# Mutating a minibinder against a SpoVG family protein

The binder covers a stretch of β-strands on a SpoVG family protein from Bacillota, along with neighbouring loops and part of a helix. This surface mixes aromatic and aliphatic side chains with charged groups and exposed backbone. The binder is an 88-residue helical miniprotein.

Target sequence: MATKQSENGQKKKAPAFSAKIDALCDTGSSTKAFASVCISGRFVVRDIAVMEGKNGLFARMPCRSYQDRHGNTHYSDTFFPLNANDRTAINEAVLSAYQQELEQSEAEGLDESEDASEGMAPQM

Starting binder sequence: SPEDDAIEIYWLLQEALAKERDKHEFTADEALDIMDMMARRMNKIREVAAKFPGPLSDAEFNRVFDEQMAELMRDYAELLAKKAARSQ

Backbone model:
């Protein structure tokens, strides 16, 4: 039985999901932004979309599409959270990053300087 | 648009199914079968939504959601039956 818990510095583990907004979209569109999520500091998923639906904002998983021999378009998710906790956590991380990006964008609209600081995620 | 409505319905079905999935443990192969089931479901939702000339009303949205949820749960029950049969 091996224990690695006694090593110094283990308390700074990467969060399970960390999100970043890659692009803001036209305010008139139901697609509001595109995001990336880093999983445990080890994997990155791109092309997550922030969508506004009838029931509020949600994070759509990336998908690919293809057209079959009859001309019908088919979509398939390329990334799929298996449990409810991970699904909720990814969604919350993406939407939190989106809200922070909107707040930063509004502040920059009042400020004459260029500020390229992305990833200023809100602290709880 | 009807396409955006289809995407949102699918997302809500994923939420409901995730809660049901948490009641069981699945092998990696079974998880891939679930992913294939959901892909087929998304495509059926898109077919239904595409028959509407514009965005679904709230009543239409809820009706499509309820119908698709019922069909999804039947597909999921078949997947669970296959899982149970393999334990024998």
């Amino acid at each position: 039985m091996a224990t690695k818990q006694s090593e110094n510095g283990q308390k700074k583990k990467a969060p399970a999901f960390s999100a970043k907004i890659d692009a803001l979209c036209d305010t008139g569109s139901s697609t509001k932004a595109f995001a990336s999520v880093c999983i445990s500091g080890r994997f990155v998923v791109r092309d997550i979309a922030v969508m506004e639906g009838k029931n509020g904002l949600f994070a759509r998983m990336p998908c690919r599409s293809y057209q079959d021999r009859h001309g019908n378009t088919h979509y398939s998710d390329t990334f799929f959270p298996l449990n409810a906790n991970d699904r909720t956590a990814i969604n919350e991380a993406v939407l939190s990053a989106y809200q922070q990006e909107l707040e930063q964008s509004e502040a920059e609209g009042l400020d004459e300087s260029e500020d390229a600081s992305e990833g200023m995620a809100p602290q709880m | 648009s009807p396409e955006d409505d289809a995407i949102e319905i699918y997302w809500l079905l994923q939420e409901a199914l995730a809660k049901e999935r948490d009641k069981h443990e699945f092998t990696a192969d079974e998880a891939l079968d679930i992913m294939d089931m959901m892909a087929r479901r998304m495509n059926k939702i898109r077919e239904v939504a595409a028959k509407f000339p514009g965005p679904l009303s709230d009543a239409e949205f809820n009706r499509v959601f309820d119908e698709q949820m019922a069909e999804l749960m039947r597909d999921y029950a078949e997947l669970l039956a296959k899982k149970a049969a393999r334990s024998q």

All structures and binding outcomes here come from computation, not experiment. Each round mutates the reference, meaning the best design so far, beginning with the starting binder. Mutation labels always refer to the binder.

## Round 1

Q: E8N replaces a glutamate in helix 1 with a shorter, neutral asparagine. How does the design fare?

A: It underperforms the reference in silico by a wide margin. Binder Glu8 lies against target Gly53, Lys54 and Phe58, and hydrogen-bonds to Asn55 and the backbone of Lys54 and Asn55. The variant cannot be placed reliably, so its contacts are unknown. Gripping this loop probably takes glutamate's reach, its charge, or both.

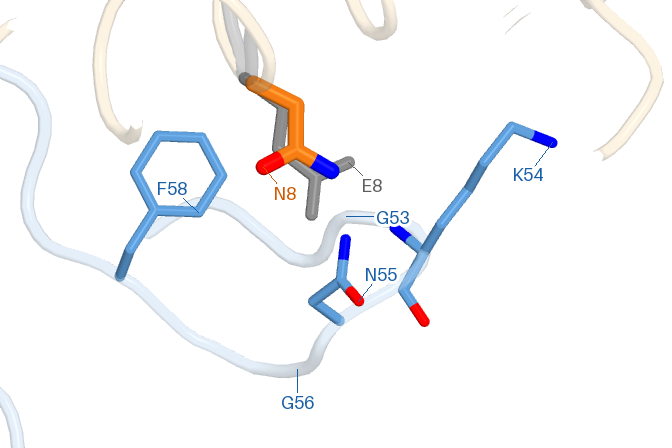
E8N laid onto the reference pose near target Lys54, Asn55 and Phe58, with the old side chain gray, the new one orange and target residues blue. Only one of the repeated predictions is pictured each time, with dashes for its possible hydrogen bonds; the discussion ignores those that don't recur across predictions.

## Round 2

Q: What follows from L56M, an exchange of hydrophobic residues in a binder loop?

A: The variant ties in silico, so the reference stands. Leucine and methionine both hydrogen-bond to target Lys54 through their backbone, which may explain why the swap matters little. Elsewhere, binder Met42 gains contact with target Tyr75, while binder Asp58 loses its salt bridge to target Lys54.

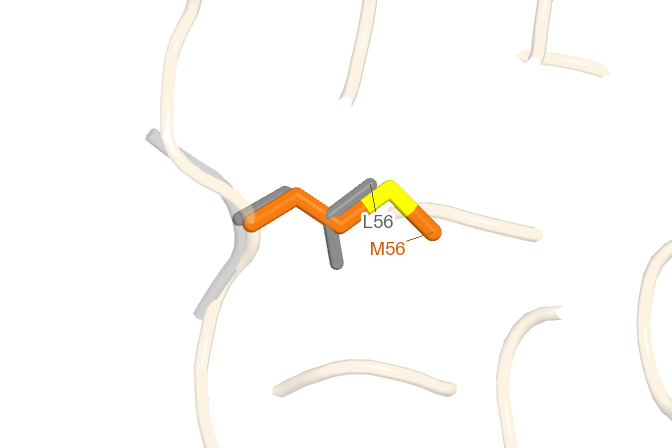
L56M, with no target residue near enough to be shown.

## Round 3

Q: N43Y puts an aromatic ring in place of a small amide in helix 2. What is the result?

A: The design underperforms severely in silico. Binder Asn43 rests against target His74 and hydrogen-bonds to the backbone of target Tyr75. With tyrosine, no dependable binding arrangement emerges. The ring may be too large for a spot so close to the target's strand.

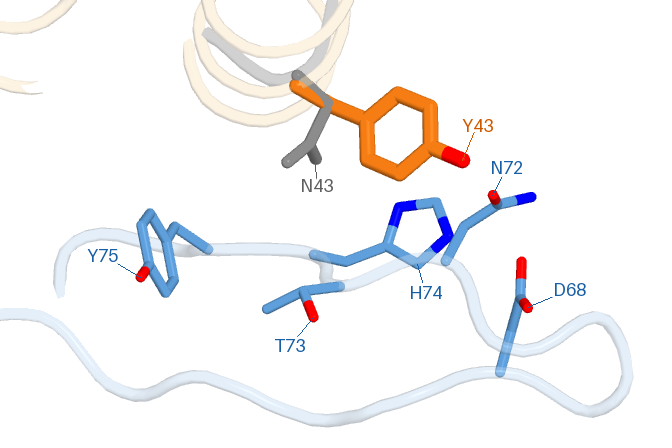
N43Y superimposed on the reference pose, beside target Thr73, His74 and Tyr75.

## Round 4

Q: Leucine is nonpolar and closer to asparagine in size. How does N43L compare with the reference?

A: It greatly underperforms in silico, and its placement on the target is uncertain. Leucine's side chain cannot supply the hydrogen bond from binder Asn43 to the target Tyr75 backbone. This suggests that bulk alone does not explain the tyrosine result, and that the amide itself matters.

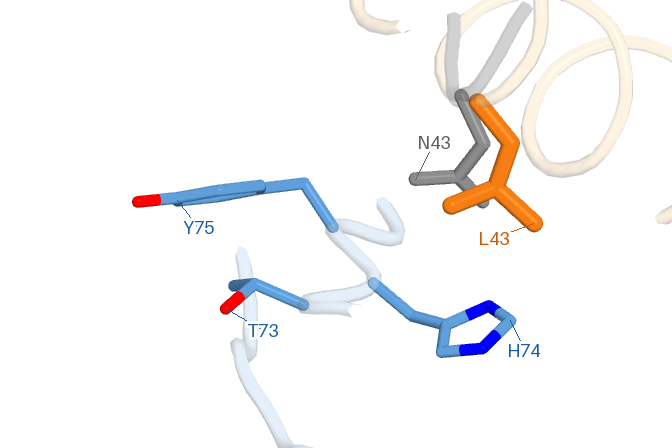
N43L next to target Thr73, His74 and Tyr75.

## Round 5

Q: D4S removes a negative charge near the start of helix 1. What does that do?

A: Performance in silico is about unchanged, and the mutation is not kept. Binder Asp4 hydrogen-bonds to target Ser30, which the new serine only grazes, while binder Ile7 gains contact with target Met51. The hydrogen bond seems either dispensable or offset by that packing.

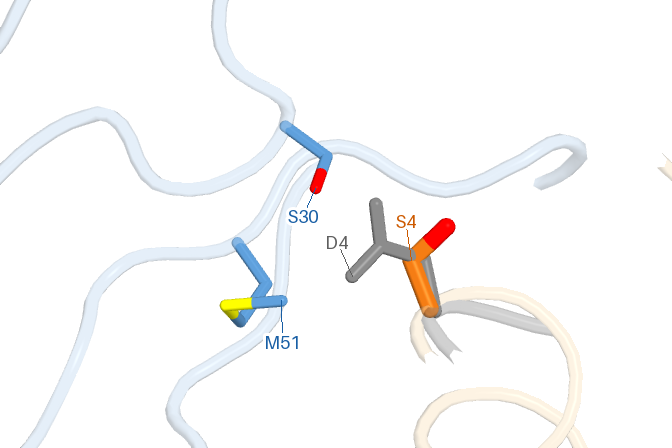
D4S with target Ser30 and Met51.

## Round 6

Q: R21K keeps a positive charge in helix 1 but carries it on a smaller group. How does it perform?

A: It outperforms the reference in silico and takes its place. Binder Arg21 lies against target Phe80 and Leu82, hydrogen-bonding to the backbone of Pro81 and Leu82. Lysine retains only the packing and backbone bond with Leu82, and binder Asp58 loses its salt bridge to target Lys54. These losses do not explain the gain, though arginine's broad, charged tip may suit this hydrophobic patch poorly.

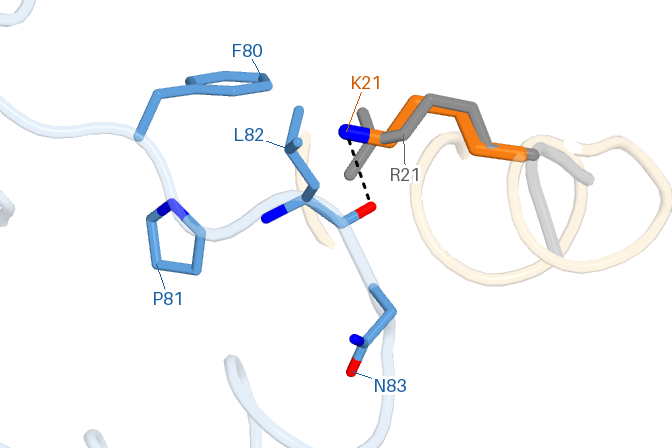
R21K beside target Phe80, Pro81, Leu82 and Asn83.

## Round 7

Q: With R21K carried forward, what happens when N43K brings a long, charged side chain into helix 2?

A: The variant heavily underperforms in silico. Lysine merely brushes target Asn72 and Thr73, giving up asparagine's hold on target His74 and the Tyr75 backbone. Target Tyr75 also loses contact with binder Arg46, though it gains binder Tyr10. Aromatic, aliphatic and charged replacements all cost dearly, pointing to a specific need for the short amide.

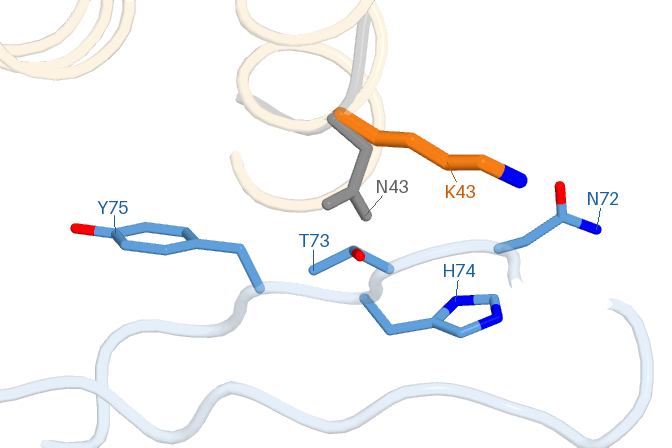
N43K alongside target Asn72, Thr73, His74 and Tyr75.

## Round 8

Q: K19V trades a helix 1 lysine for a small, branched hydrophobic residue. What is the effect?

A: The two designs are level in silico, and lysine stays. Either side chain makes only glancing contact with target Ala84, so the position apparently contributes little to the interface.

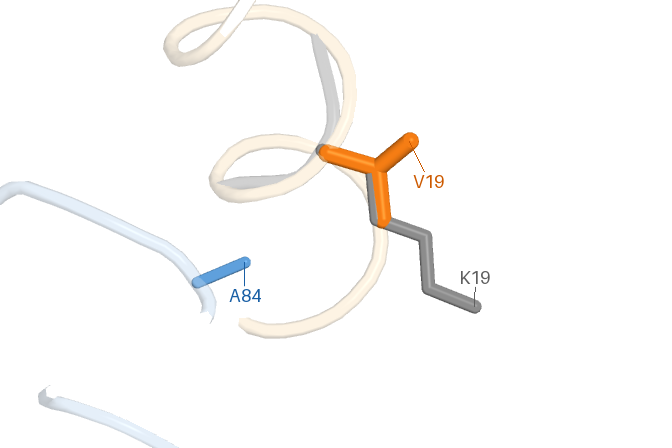
K19V near target Ala84.

## Round 9

Q: How does the design respond to W11Y, which gives helix 1 a smaller aromatic side chain?

A: It roughly matches the reference in silico, without replacing it. Binder Trp11 touches target Phe58, Arg87 and Asn91, hydrogen-bonds to the Ala59 backbone, and bonds to Arg87 through its own backbone. Tyrosine keeps only the Phe58 contact, while binder Gln14 now meets target Arg87. An aromatic ring against Phe58 may be the essential feature.

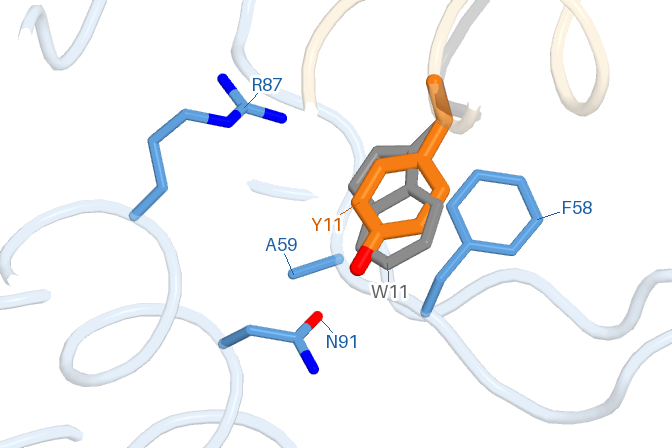
W11Y among target Phe58, Ala59, Arg87 and Asn91.

## Round 10

Q: What about W11Q, which puts a flexible amide at the same position?

A: This mutation underperforms in silico. Like tyrosine, glutamine preserves only tryptophan's contact with target Phe58. New hydrogen bonds, from binder Gln14 to target Arg87 and from binder Asn43 to target His74, do not make up the deficit. The contrast with tyrosine suggests that a broad ring covers Phe58 better than a narrow polar chain.

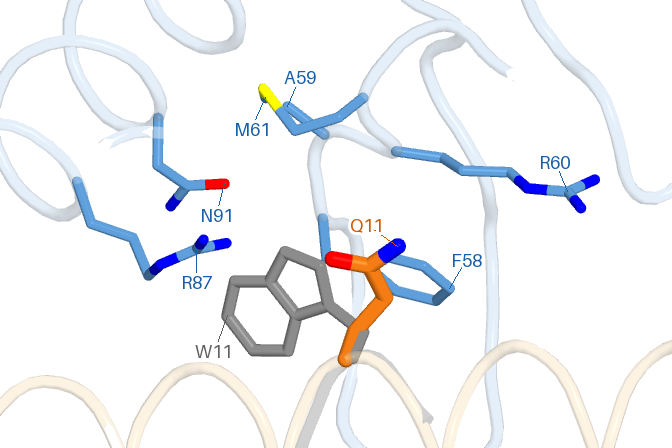
W11Q with nearby target residues, including Phe58, Ala59, Arg87 and Asn91.

## Round 11

Q: Q14E adds a negative charge to helix 1 with little change in shape. Where does it land?

A: It draws with the reference in silico and is set aside. Binder Gln14 hydrogen-bonds to target Asp77, whereas glutamate lies against target Arg87 and forms a salt bridge with it. Binder Glu15 also pairs with that arginine, and binder Asn43 gains a hydrogen bond to target His74. The exchange of polar partners appears to balance out.

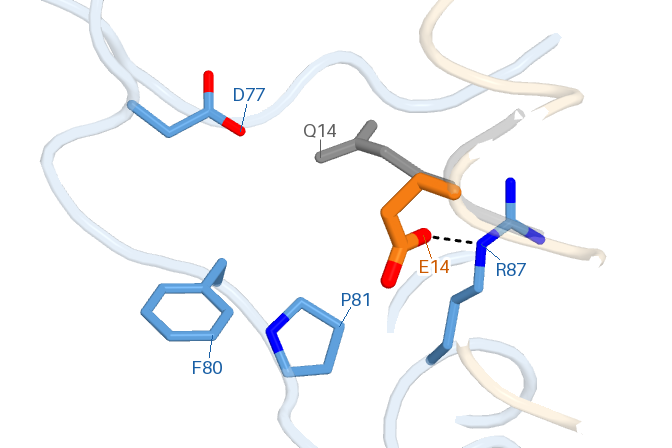
Q14E with target Asp77, Phe80, Pro81 and Arg87.

## Round 12

Q: A31L enlarges a hydrophobic side chain in helix 2. What comes of it?

A: There is no clear difference in silico, so alanine remains. Both residues contact target Leu82, but in the variant binder Met38 no longer meets target Phe80. The added bulk may simply redistribute the packing.

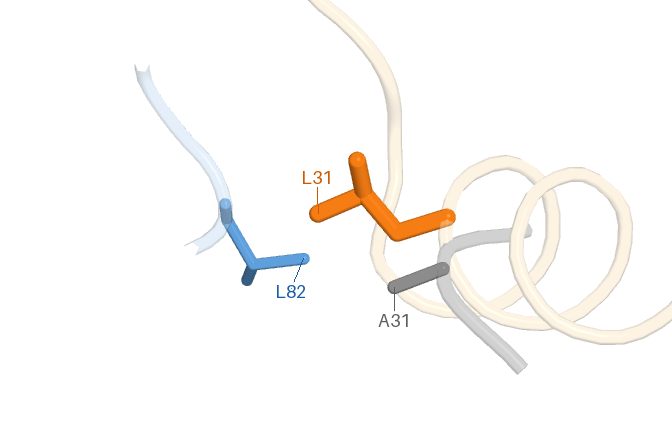
A31L next to target Leu82.

## Round 13

Q: F61W places a larger aromatic side chain in helix 3. How does it compare?

A: It is on a par with the reference in silico and is not adopted. Either ring rests against target Lys54. Binder Asp58 regains its salt bridge to that lysine, and binder Glu15 meets target Arg87. Possibly offsetting these gains, binder Met38 leaves target Phe80, and binder Arg46 comes near the like charge of target Arg60.

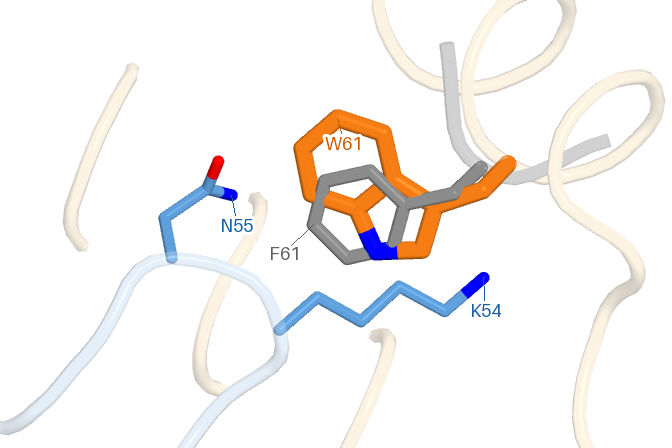
F61W beside target Lys54 and Asn55.

## Round 14

Q: E15Q turns an acid in helix 1 into its neutral amide. What is the outcome?

A: The variant outperforms in silico and becomes the reference. Binder Glu15 scarcely reaches target Arg87, but Gln15 settles against it, as does binder Gln14. Binder Trp11 loses both its packing and its backbone hydrogen bond with that arginine. Removing an acid near a positive residue might seem costly, yet close packing here appears to be worth more than a loose charge attraction.

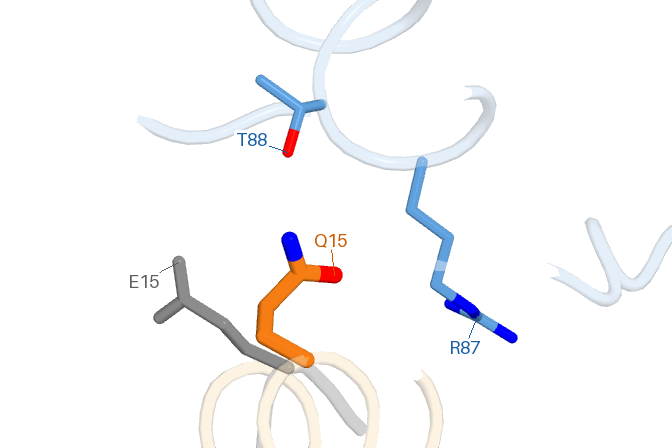
E15Q near target Arg87 and Thr88.

## Round 15

Q: The reference now carries E15Q+R21K. What does F61E, replacing a helix 3 ring with an acid, do to it?

A: The design underperforms in silico. Glutamate forms a salt bridge with target Lys54, replacing the packing supplied by binder Phe61. Lysine has a long hydrocarbon stem, and covering it may be worth more than an ion pair that must compete with water.

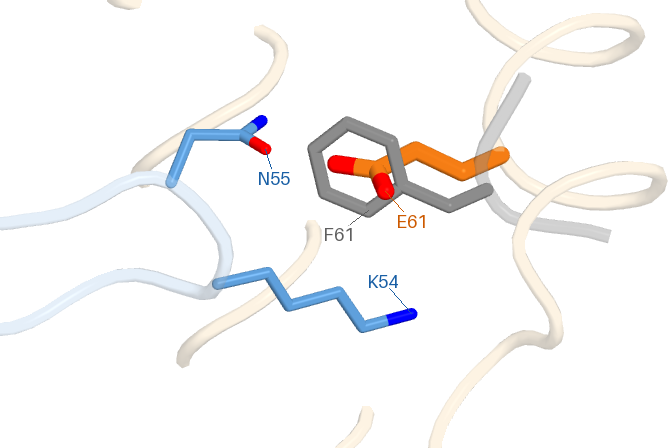
F61E with target Lys54 and Asn55.

## Round 16

Q: K21M substitutes an uncharged chain of similar length in helix 1. How does this variant do?

A: It outperforms the reference in silico and is carried forward. Methionine gives up lysine's hydrogen bond to the target Leu82 backbone, but nestles against target Phe80 as well as Leu82. Binder Met35 also gains contact with target Asp77. The progression from arginine through lysine to methionine suggests that this patch prefers a slim, nonpolar partner to backbone hydrogen bonds.

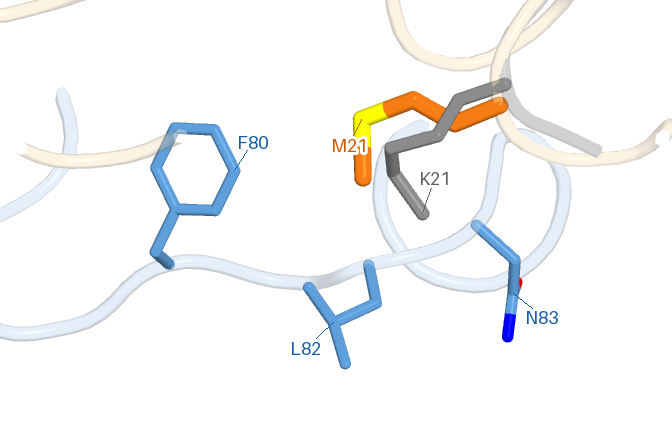
K21M beside target Phe80, Leu82 and Asn83.

## Round 17

Q: With binder Gln15 and Met21 in place, Q14F adds an aromatic ring to helix 1. What results?

A: In silico, it underperforms. Phenylalanine keeps contact with target Arg87 and reaches Phe80, but loses glutamine's hydrogen bond to target Asp77. Glutamate lost that bond without penalty, so the cause may be crowding or the lack of any polar partner. Consistent with crowding, binder Met21 loses target Phe80. Farther away, binder Asp5 loses a salt bridge to target Lys54, and binder Ile7 parts from target Met51.

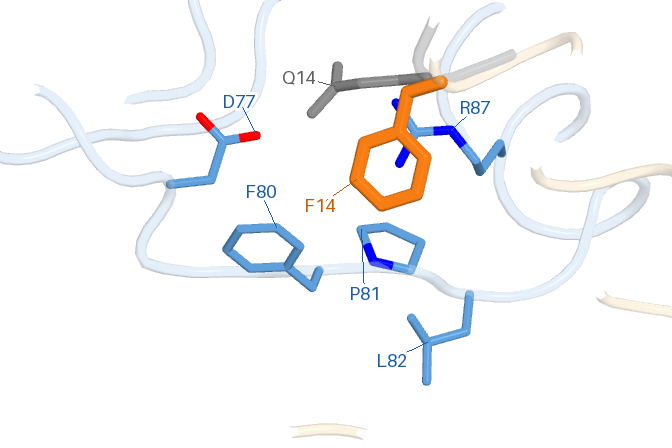
Q14F amid target Asp77, Phe80, Leu82 and Arg87.

## Round 18

Q: R46M removes a positive charge from helix 2 while keeping a long side chain. What changes?

A: The result in silico is much the same, and arginine is retained. Binder Arg46 contacts target Thr73 and Tyr75 and hydrogen-bonds to the Thr73 backbone. Methionine keeps only the Tyr75 contact, which suggests that lying along this ring is the position's main contribution.

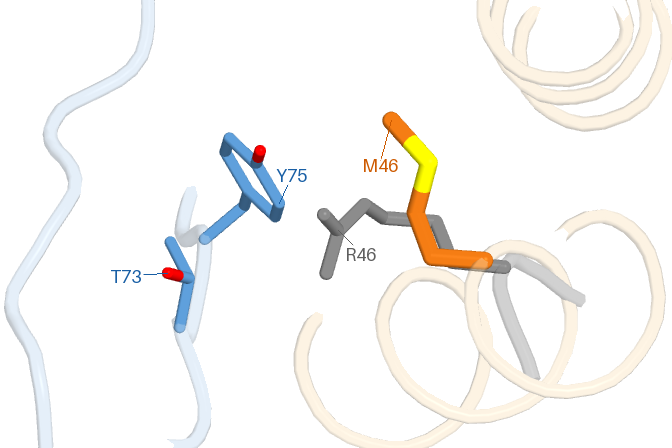
R46M next to target Thr73 and Tyr75.

## Round 19

Q: F61I exchanges the helix 3 ring for a branched aliphatic side chain. How does it fare?

A: Isoleucine underperforms phenylalanine in silico. It still touches target Lys54, although binder Trp11 loses contact with target Asn91. Since tryptophan is tolerated here while glutamate and isoleucine fall short, the lysine seems to favor a flat aromatic face over hydrophobicity alone.

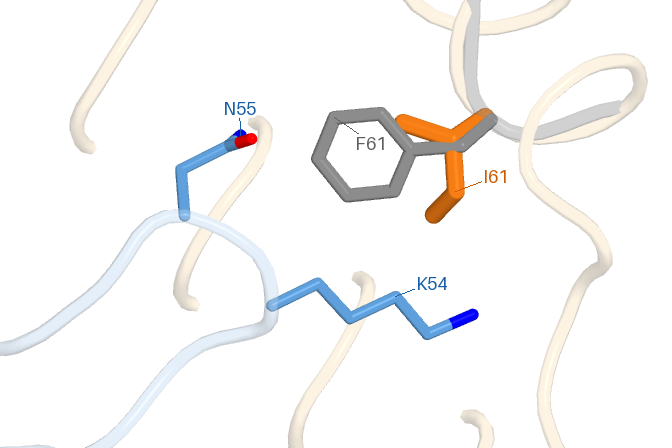
F61I near target Lys54 and Asn55.

## What the target wants from a binder

The best design overall is the reference from round 16, which carries E15Q+R21M relative to the start. It far outperforms the starting binder in silico, and its interface is predicted with confidence.

Final binder sequence: SPEDDAIEIYWLLQQALAKEMDKHEFTADEALDIMDMMARRMNKIREVAAKFPGPLSDAEFNRVFDEQMAELMRDYAELLAKKAARSQ

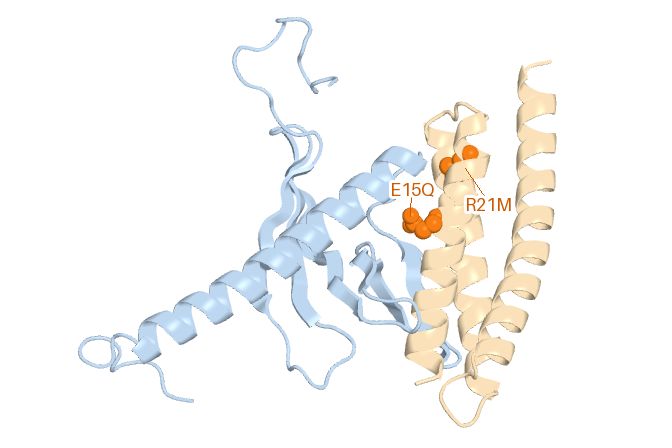
The whole final complex, with the target pale blue, the binder pale orange and the side chains that differ from the start as orange spheres.

Along binder helix 1, the predictions favor glutamate at position 8 to hold the target's Gly53 to Asn55 loop, and an aromatic ring at 11 against target Phe58. They prefer a polar residue at 14 that can bond to target Asp77 or Arg87, and neutral glutamine at 15 beside that arginine. At 21, methionine does best of the residues tried, joining binder Ala31, Ile34, Met35 and Met38 over the hydrophobic patch of target Phe80 and Leu82.

In the other helices, they favor asparagine at binder position 43, bonded to the target Tyr75 backbone, and an aromatic side chain at 61 against target Lys54. Binder positions 4, 19, 31, 46 and 56 each tolerate the one substitution tried.

For predicted binding, the changes to avoid in the binder are replacing Asn43, swapping Glu8 for a shorter neutral residue, removing the ring at 11 or 61, and adding one at 14. An extra salt bridge or hydrogen bond is no guarantee of a computed gain on this surface, where the improvements come from trimming or neutralizing charged side chains that face target Phe80, Leu82 and Arg87.